# Mutating a minibinder against an Oscillospiraceae flavodoxin domain-containing protein

The target is a flavodoxin domain-containing protein from Oscillospiraceae.

Target sequence: MTKTILVAYRSHYGSSRRYAGWLAERLHCPAVEWDQVRPEALAGVQTLVLVGGVYAGCWSCASGVKKRAAQLAGKEVVACFCGLTPREEVDLNALKGQDLPSGAAAFWLPGDFDFAALGLVHKGLIRLARRDLLGVAVRRADEGELAPVLAYLQGAGAQR

Starting binder: DFFEELEKNPELMREFYRAVQDEYDELKDYNNPEAKRYKRILERILRILRAGFGFDPDEFRRQ

Predicted starting complex, target first:
Amino acid sequence: MTKTILVAYRSHYGSSRRYAGWLAERLHCPAVEWDQVRPEALAGVQTLVLVGGVYAGCWSCASGVKKRAAQLAGKEVVACFCGLTPREEVDLNALKGQDLPSGAAAFWLPGDFDFAALGLVHKGLIRLARRDLLGVAVRRADEGELAPVLAYLQGAGAQR
Amino acid sequence: DFFEELEKNPELMREFYRAVQDEYDELKDYNNPEAKRYKRILERILRILRAGFGFDPDEFRRQ
């Protein structure tokens, strides 16, 4: 392997963690929680893959990117936005412009959702504060959705 | 009905408070319209829980 890749995730409902786990397995690299990444863990990293959910138009990894701007200088950032919005309705360019440094690569991954499987606390939170989710059909994160991300990381850029 | 279940189980009420606080903390630095609306809803819930059930805001502050 000629590049050092780190996969980091910040997950509220599990989808981002599952995608990060699948990526780390396929790339034979570590996957860590984004909030726990120390500066020394980034020192040898050439490509940082960030997987995080989008809530209320806000990407879960965004504050950590802003906080770590100095440590990320000169590194490639690859962002995976995970959420429940149908892909055809996603404004990926808006998310990129809001939360990422210029030149970062970005991908959209459909997230898990199964209201019936949630614990009582999360059901209550959704009923009180996220009524937009009450009609959403069951969906599951799908490892196959990572194909474009893997092609980007393993093939197109590295094979030159 | 949901609050009735929480009143019967203090541990669940603490979990709910923490979940609401965590969501609020995620949105704290965002100012887009959707985030502002969601923050106002979460703030209202937090105020009700603090006033009605005596939660200490500092105990649940995100680290």

All structures and binding effects described here are computed predictions, not measurements.

## L12F

Binder L12, on helix 2, only grazes target L120 and V121. In the prediction, L12F seems not to matter for binding, and the parent sequence stands. The ring packs against both residues, but the added contact brings no evident benefit.

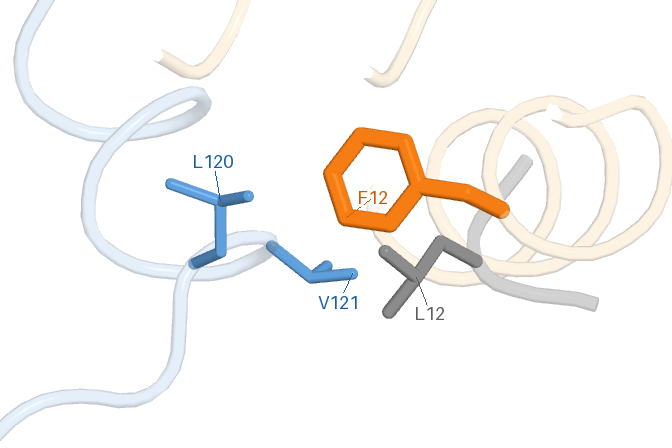
L12F beside target L120 and V121, with the old side chain gray, the new one orange and target residues blue. The close-ups each come from a single predicted structure, whose polar contacts are dashed; the discussion ignores those that don't recur across predictions.

## E26I

Binder E26, on helix 2, forms a salt bridge with target R10 and a hydrogen bond with H12. Carrying E26I, the binder improves in predicted binding and becomes the parent sequence. Isoleucine packs against target H12, C58 and S60, while binder Y30 trades its hydrogen bond to the target W59 backbone for one to D99. Nonpolar packing here apparently outweighs the lost polar interactions.

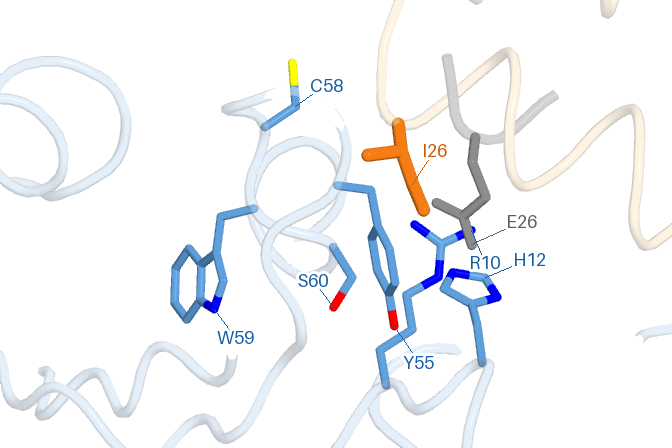
E26I among target R10, H12, C58 and S60.

## E11D

Binder E11, on helix 2, has no lasting target contact. With E11D, modelled target engagement is comparable to that of the parent sequence, which is retained. Aspartate keeps the charge and likewise stays off the interface.

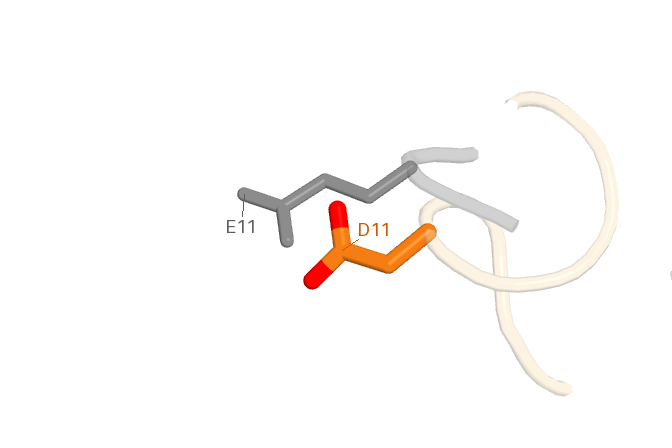
E11D, with no target residue near enough to draw.

## I26S

Binder I26 rests against target H12, C58 and S60. Taken alone, I26S may well weaken binding, the prediction suggests, so isoleucine stays. Serine only brushes target R10 and H12, and binder Y30 loses its hold on target A62, Q98 and D99. A small polar residue probably leaves this site underfilled.

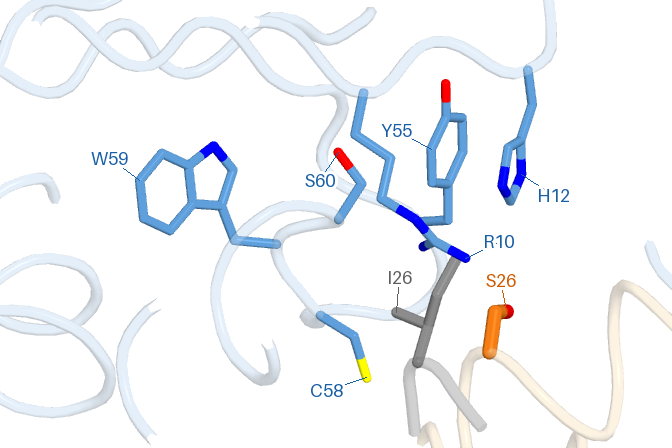
I26S near target R10, H12, C58 and S60.

## E23L/I26Y

On helix 2, binder E23 lies against target L125, and binder I26 against target H12, C58 and S60. The binder bearing E23L/I26Y is predicted to underperform the parent sequence badly and is dropped. It cannot be placed reliably on the target. Tyrosine may be too bulky, but either mutation could be responsible.

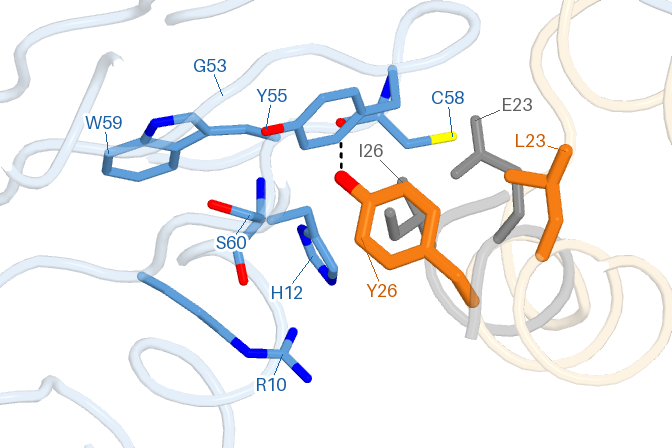
E23L/I26Y near target H12, Y55, C58 and S60.

## L12I/E23K

Binder L12 skims target L120 and V121, while binder E23 touches target L125. L12I/E23K is a probable impairment, computed to be large, and is not kept. No dependable binding mode emerges. Since position 12 tolerates phenylalanine, I suspect the charge reversal at 23, though this pair cannot establish that.

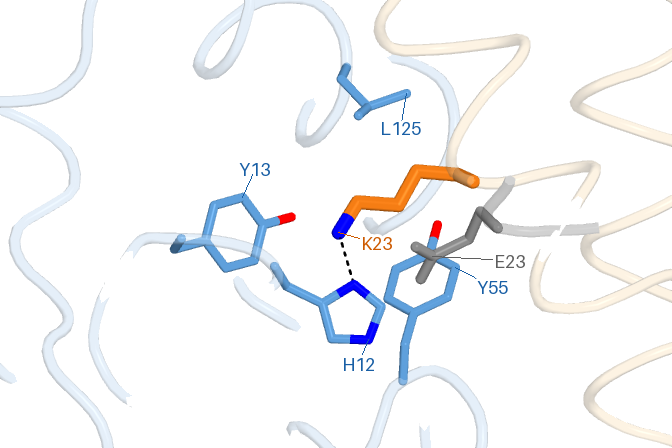
E23K near target H12, Y13, Y55 and L125.

## E23H/L27V

Binder E23 contacts target L125, and one turn along, binder L27 meets target C58. E23H/L27V seems to help predicted binding, and both mutations enter the parent sequence. Histidine nestles among target H12, Y13, Y55 and L125, hydrogen bonding to Y13, while valine keeps the C58 contact. A polar ring plausibly suits these aromatic neighbours, although valine's share is unresolved.

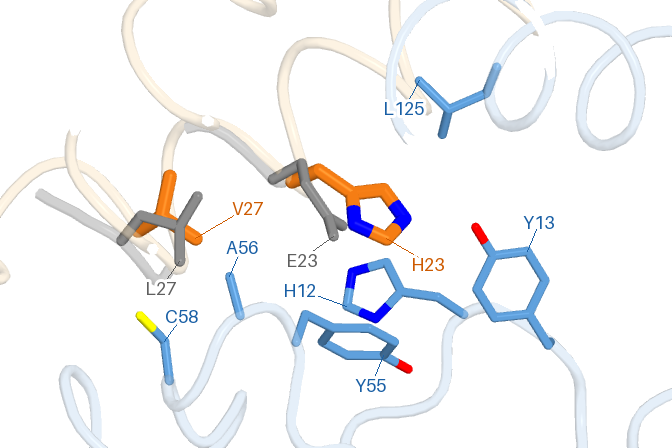
E23H/L27V with target H12, Y13, Y55, C58 and L125.

## L12D

Binder L12 still sits at the fringe of target L120 and V121. Carrying L12D, the binder is essentially unchanged in predicted binding, so leucine stays. Aspartate makes similarly faint contact, suggesting that this position is too peripheral for its chemistry to count.

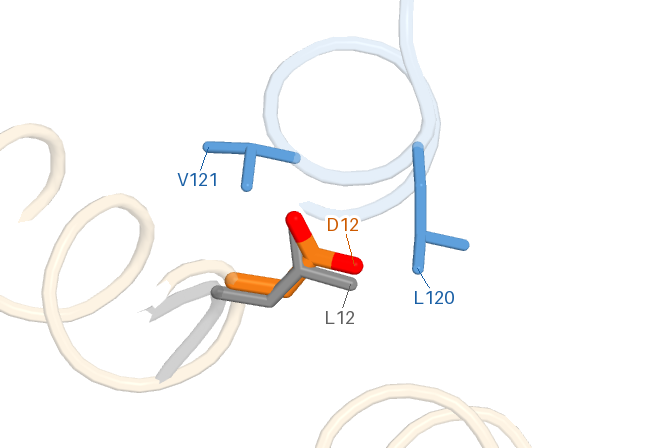
L12D beside target L120 and V121.

## Y38N

Binder Y38, on helix 3, lies across target A56, A129 and R130. Y38N reduces modelled engagement relative to the parent sequence and is set aside. Of those residues, asparagine reaches only A56; it is probably too short to span the patch.

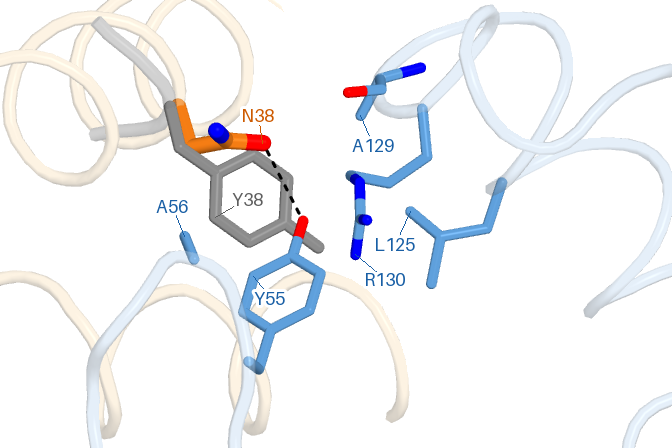
Y38N facing target A56, A129 and R130.

## E34D

Binder E34, on helix 3, leans on target A56. By prediction, the E34D variant may well bind as tightly as the parent sequence, which remains in place. The shorter acid hardly reaches A56, so that contact alone probably contributes little.

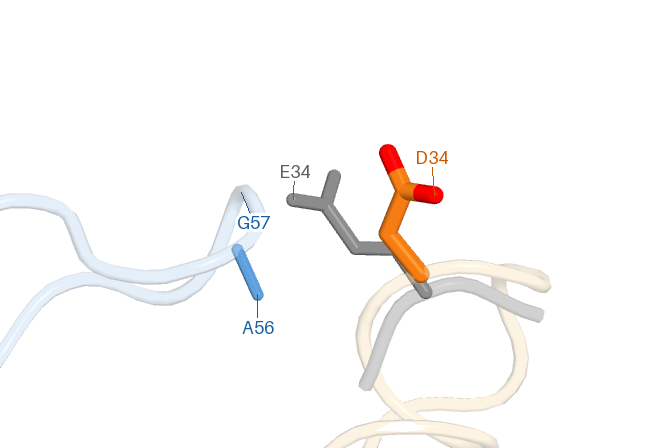
E34D beside target A56 and G57.

## F3W/Y38F

Binder F3, on helix 1, now only grazes target L128, while binder Y38 covers target A56, A129 and R130. The binder bearing F3W/Y38F outperforms the parent sequence in the prediction and replaces it. Tryptophan packs against target L128, and phenylalanine keeps the tyrosine's partners. The larger ring at 3 may supply the gain, but removing the hydroxyl at 38 could also contribute.

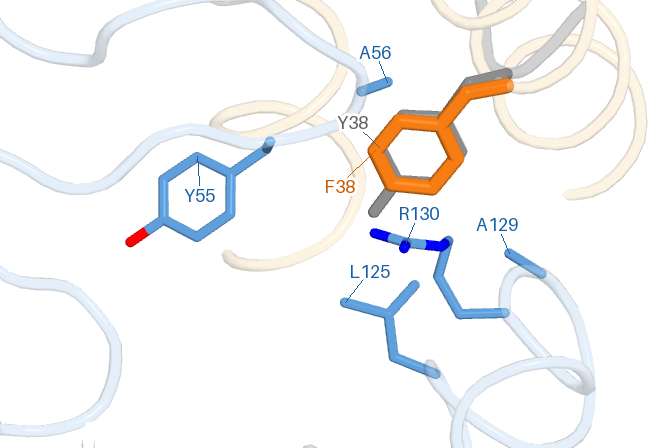
Y38F facing target A56, A129 and R130.

## F2Y/N32S

Binder F2, on helix 1, sits against target L120, G124 and L128; binder loop residue N32 skims target A56, G57 and C58. The calculation makes F2Y/N32S a probable, severe impairment, and it is discarded. Tyrosine retains the ring's partners and hydrogen bonds to the target L120 backbone. Serine makes no persistent contact, and binder Y30 and F38 lose packing against target D99 and A56, respectively. Either mutation might be shifting the interface.

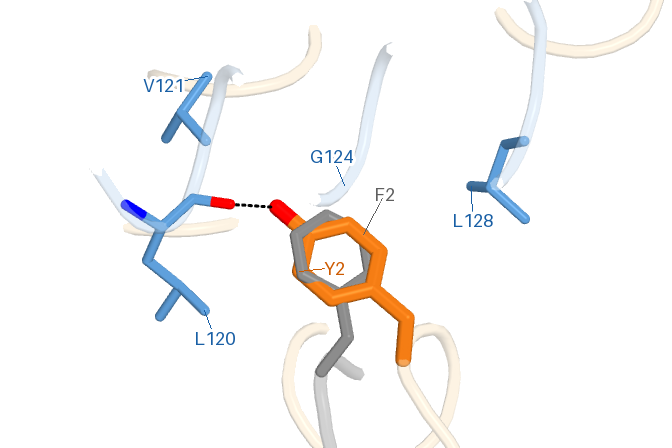
F2Y against target L120, G124 and L128.

## F2N

Here binder F2, over target L120, G124 and L128, changes alone. F2N seems to hurt predicted binding greatly, so phenylalanine stays. Asparagine holds only target L120. Because target G124 has no side chain, it probably leaves a hollow that a nonpolar ring covers well.

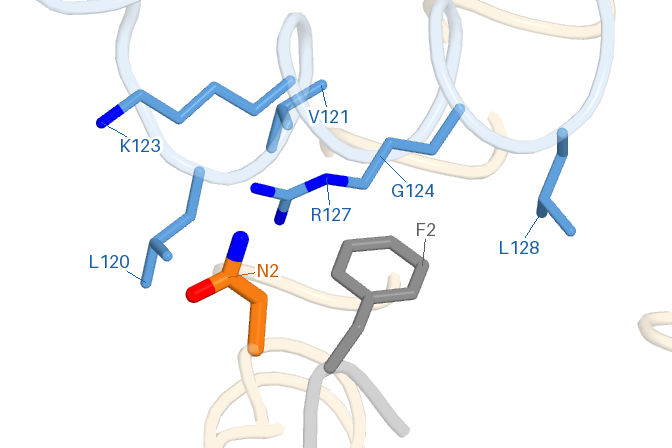
F2N near target L120, G124 and L128.

## E34Q

Binder E34 contacts target A56. Carrying E34Q, the binder is impaired in predicted binding, and the parent sequence is kept. Glutamine only brushes target A56 and A129, and binder F38 disengages from target A56 and R130. Since aspartate is tolerated, the negative charge may matter, though no salt bridge appears to explain it.

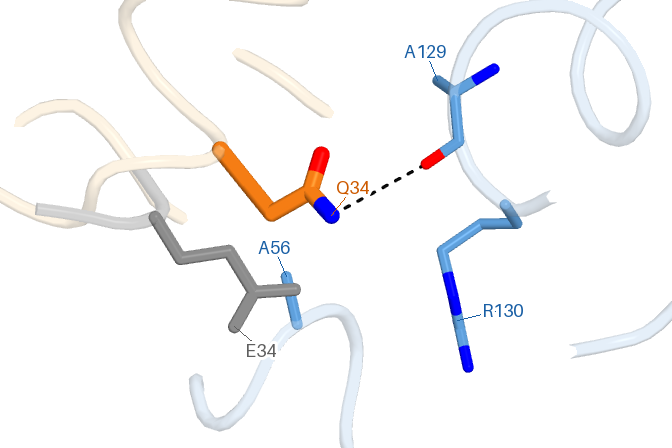
E34Q near target A56, A129 and R130, with the old binder superimposed on the new pose.

## F2Y/A35L

Binder F2 covers target L120, G124 and L128, while binder A35, on helix 3, just reaches target A56 and C58. With F2Y/A35L, computed engagement falls far below that of the parent sequence, which is retained. Leucine packs against target A56 and C58, but binder E34 and F38 lose A56. Tyrosine hydrogen bonds to the backbone of target L120 and V121 and leaves L128. Both F2Y variants fare poorly, which casts suspicion on the hydroxyl without isolating it.

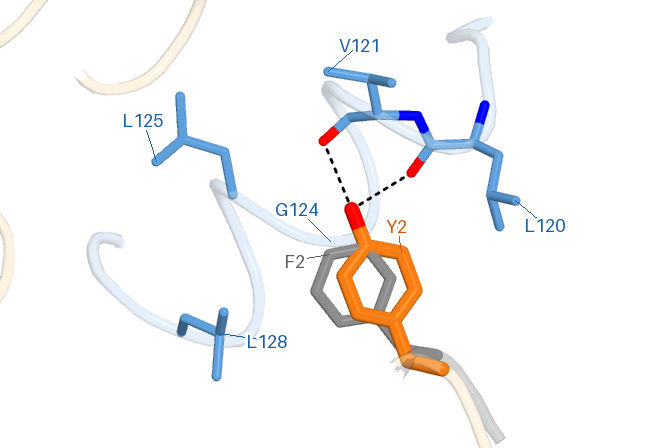
F2Y beside target L120, V121, G124 and L128.

## L42F

Binder L42, on helix 3, lightly touches target L125 and A129. Taken alone, L42F may well loosen binding, according to the prediction, and is not adopted. The ring meets target A129, but binder I41 loses that contact and binder F2 loses target L128. The extra bulk perhaps displaces existing packing.

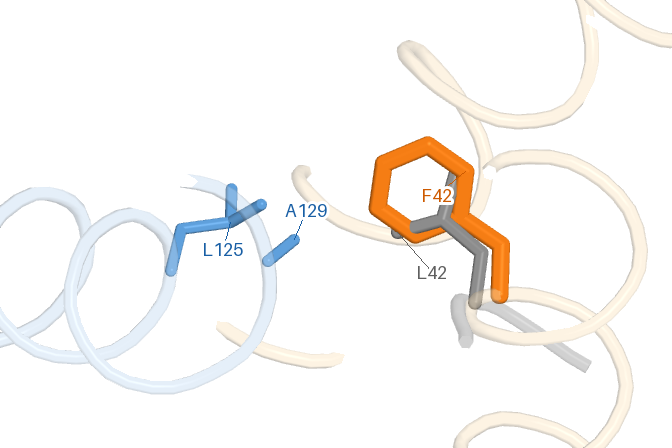
L42F beside target L125 and A129.

## F16M/F38W

Binder F16, on helix 2, contacts target V121, L125 and L128; binder F38 contacts target A56, A129 and R130. The binder bearing F16M/F38W is expected to underperform the parent sequence by a wide margin and is dropped. Methionine keeps only target V121, and tryptophan exchanges target A129 for Y55. Thinner hydrophobic coverage is a likely cause, though the mutations' effects cannot be separated.

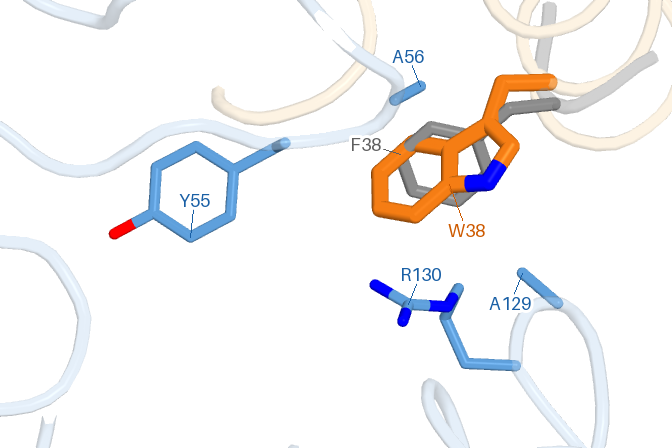
F38W among target Y55, A56, A129 and R130.

## A19L

Binder A19, on helix 2, scarcely reaches target V121. A19L is a probable improvement in modelled binding and joins the parent sequence. Leucine contacts target H12, V121, H122 and L125, apparently filling space that alanine leaves empty, while binder I26 shifts its packing from target H12 to R10.

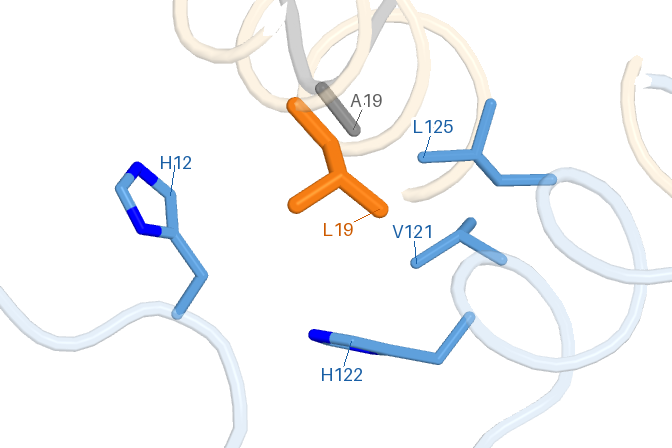
A19L among target H12, V121, H122 and L125.

## The resulting design and what the target wants

The best design carries F3W/A19L/E23H/E26I/L27V/Y38F. Its interface is modelled with confidence, and it is predicted to bind far better than the starting binder.

Final sequence: DFWEELEKNPELMREFYRLVQDHYDIVKDYNNPEAKRFKRILERILRILRAGFGFDPDEFRRQ

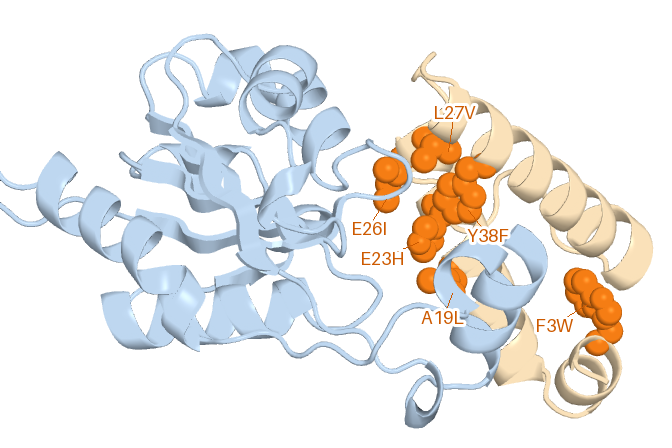
The final complex, with the target pale blue, the binder pale orange and side chains that differ from the start as orange spheres.

The predictions favor hydrophobic coverage of the target helix from L120 to A129: phenylalanine at binder positions 2, 16 and 38, leucine at 19 and tryptophan at 3. Around target H12, Y13, Y55 and C58, they favor isoleucine at binder 26 and a hydrogen-bonding histidine at 23, with binder Y30 reaching target D99. The support for binder H23 comes paired with V27, and that for W3 with F38. An acid of either length suits position 34, while 11 and 12 are indifferent to the single mutations tried.

The predictions disfavor small polar residues at binder 2, 26 and 38, glutamine at 34 and phenylalanine at 42. Paired mutations also warn, less directly, against tyrosine at 2 or 26, leucine or lysine at 23, and F16M/F38W. Added bulk appears to pay where it fills a gap while leaving most of the surrounding packing intact.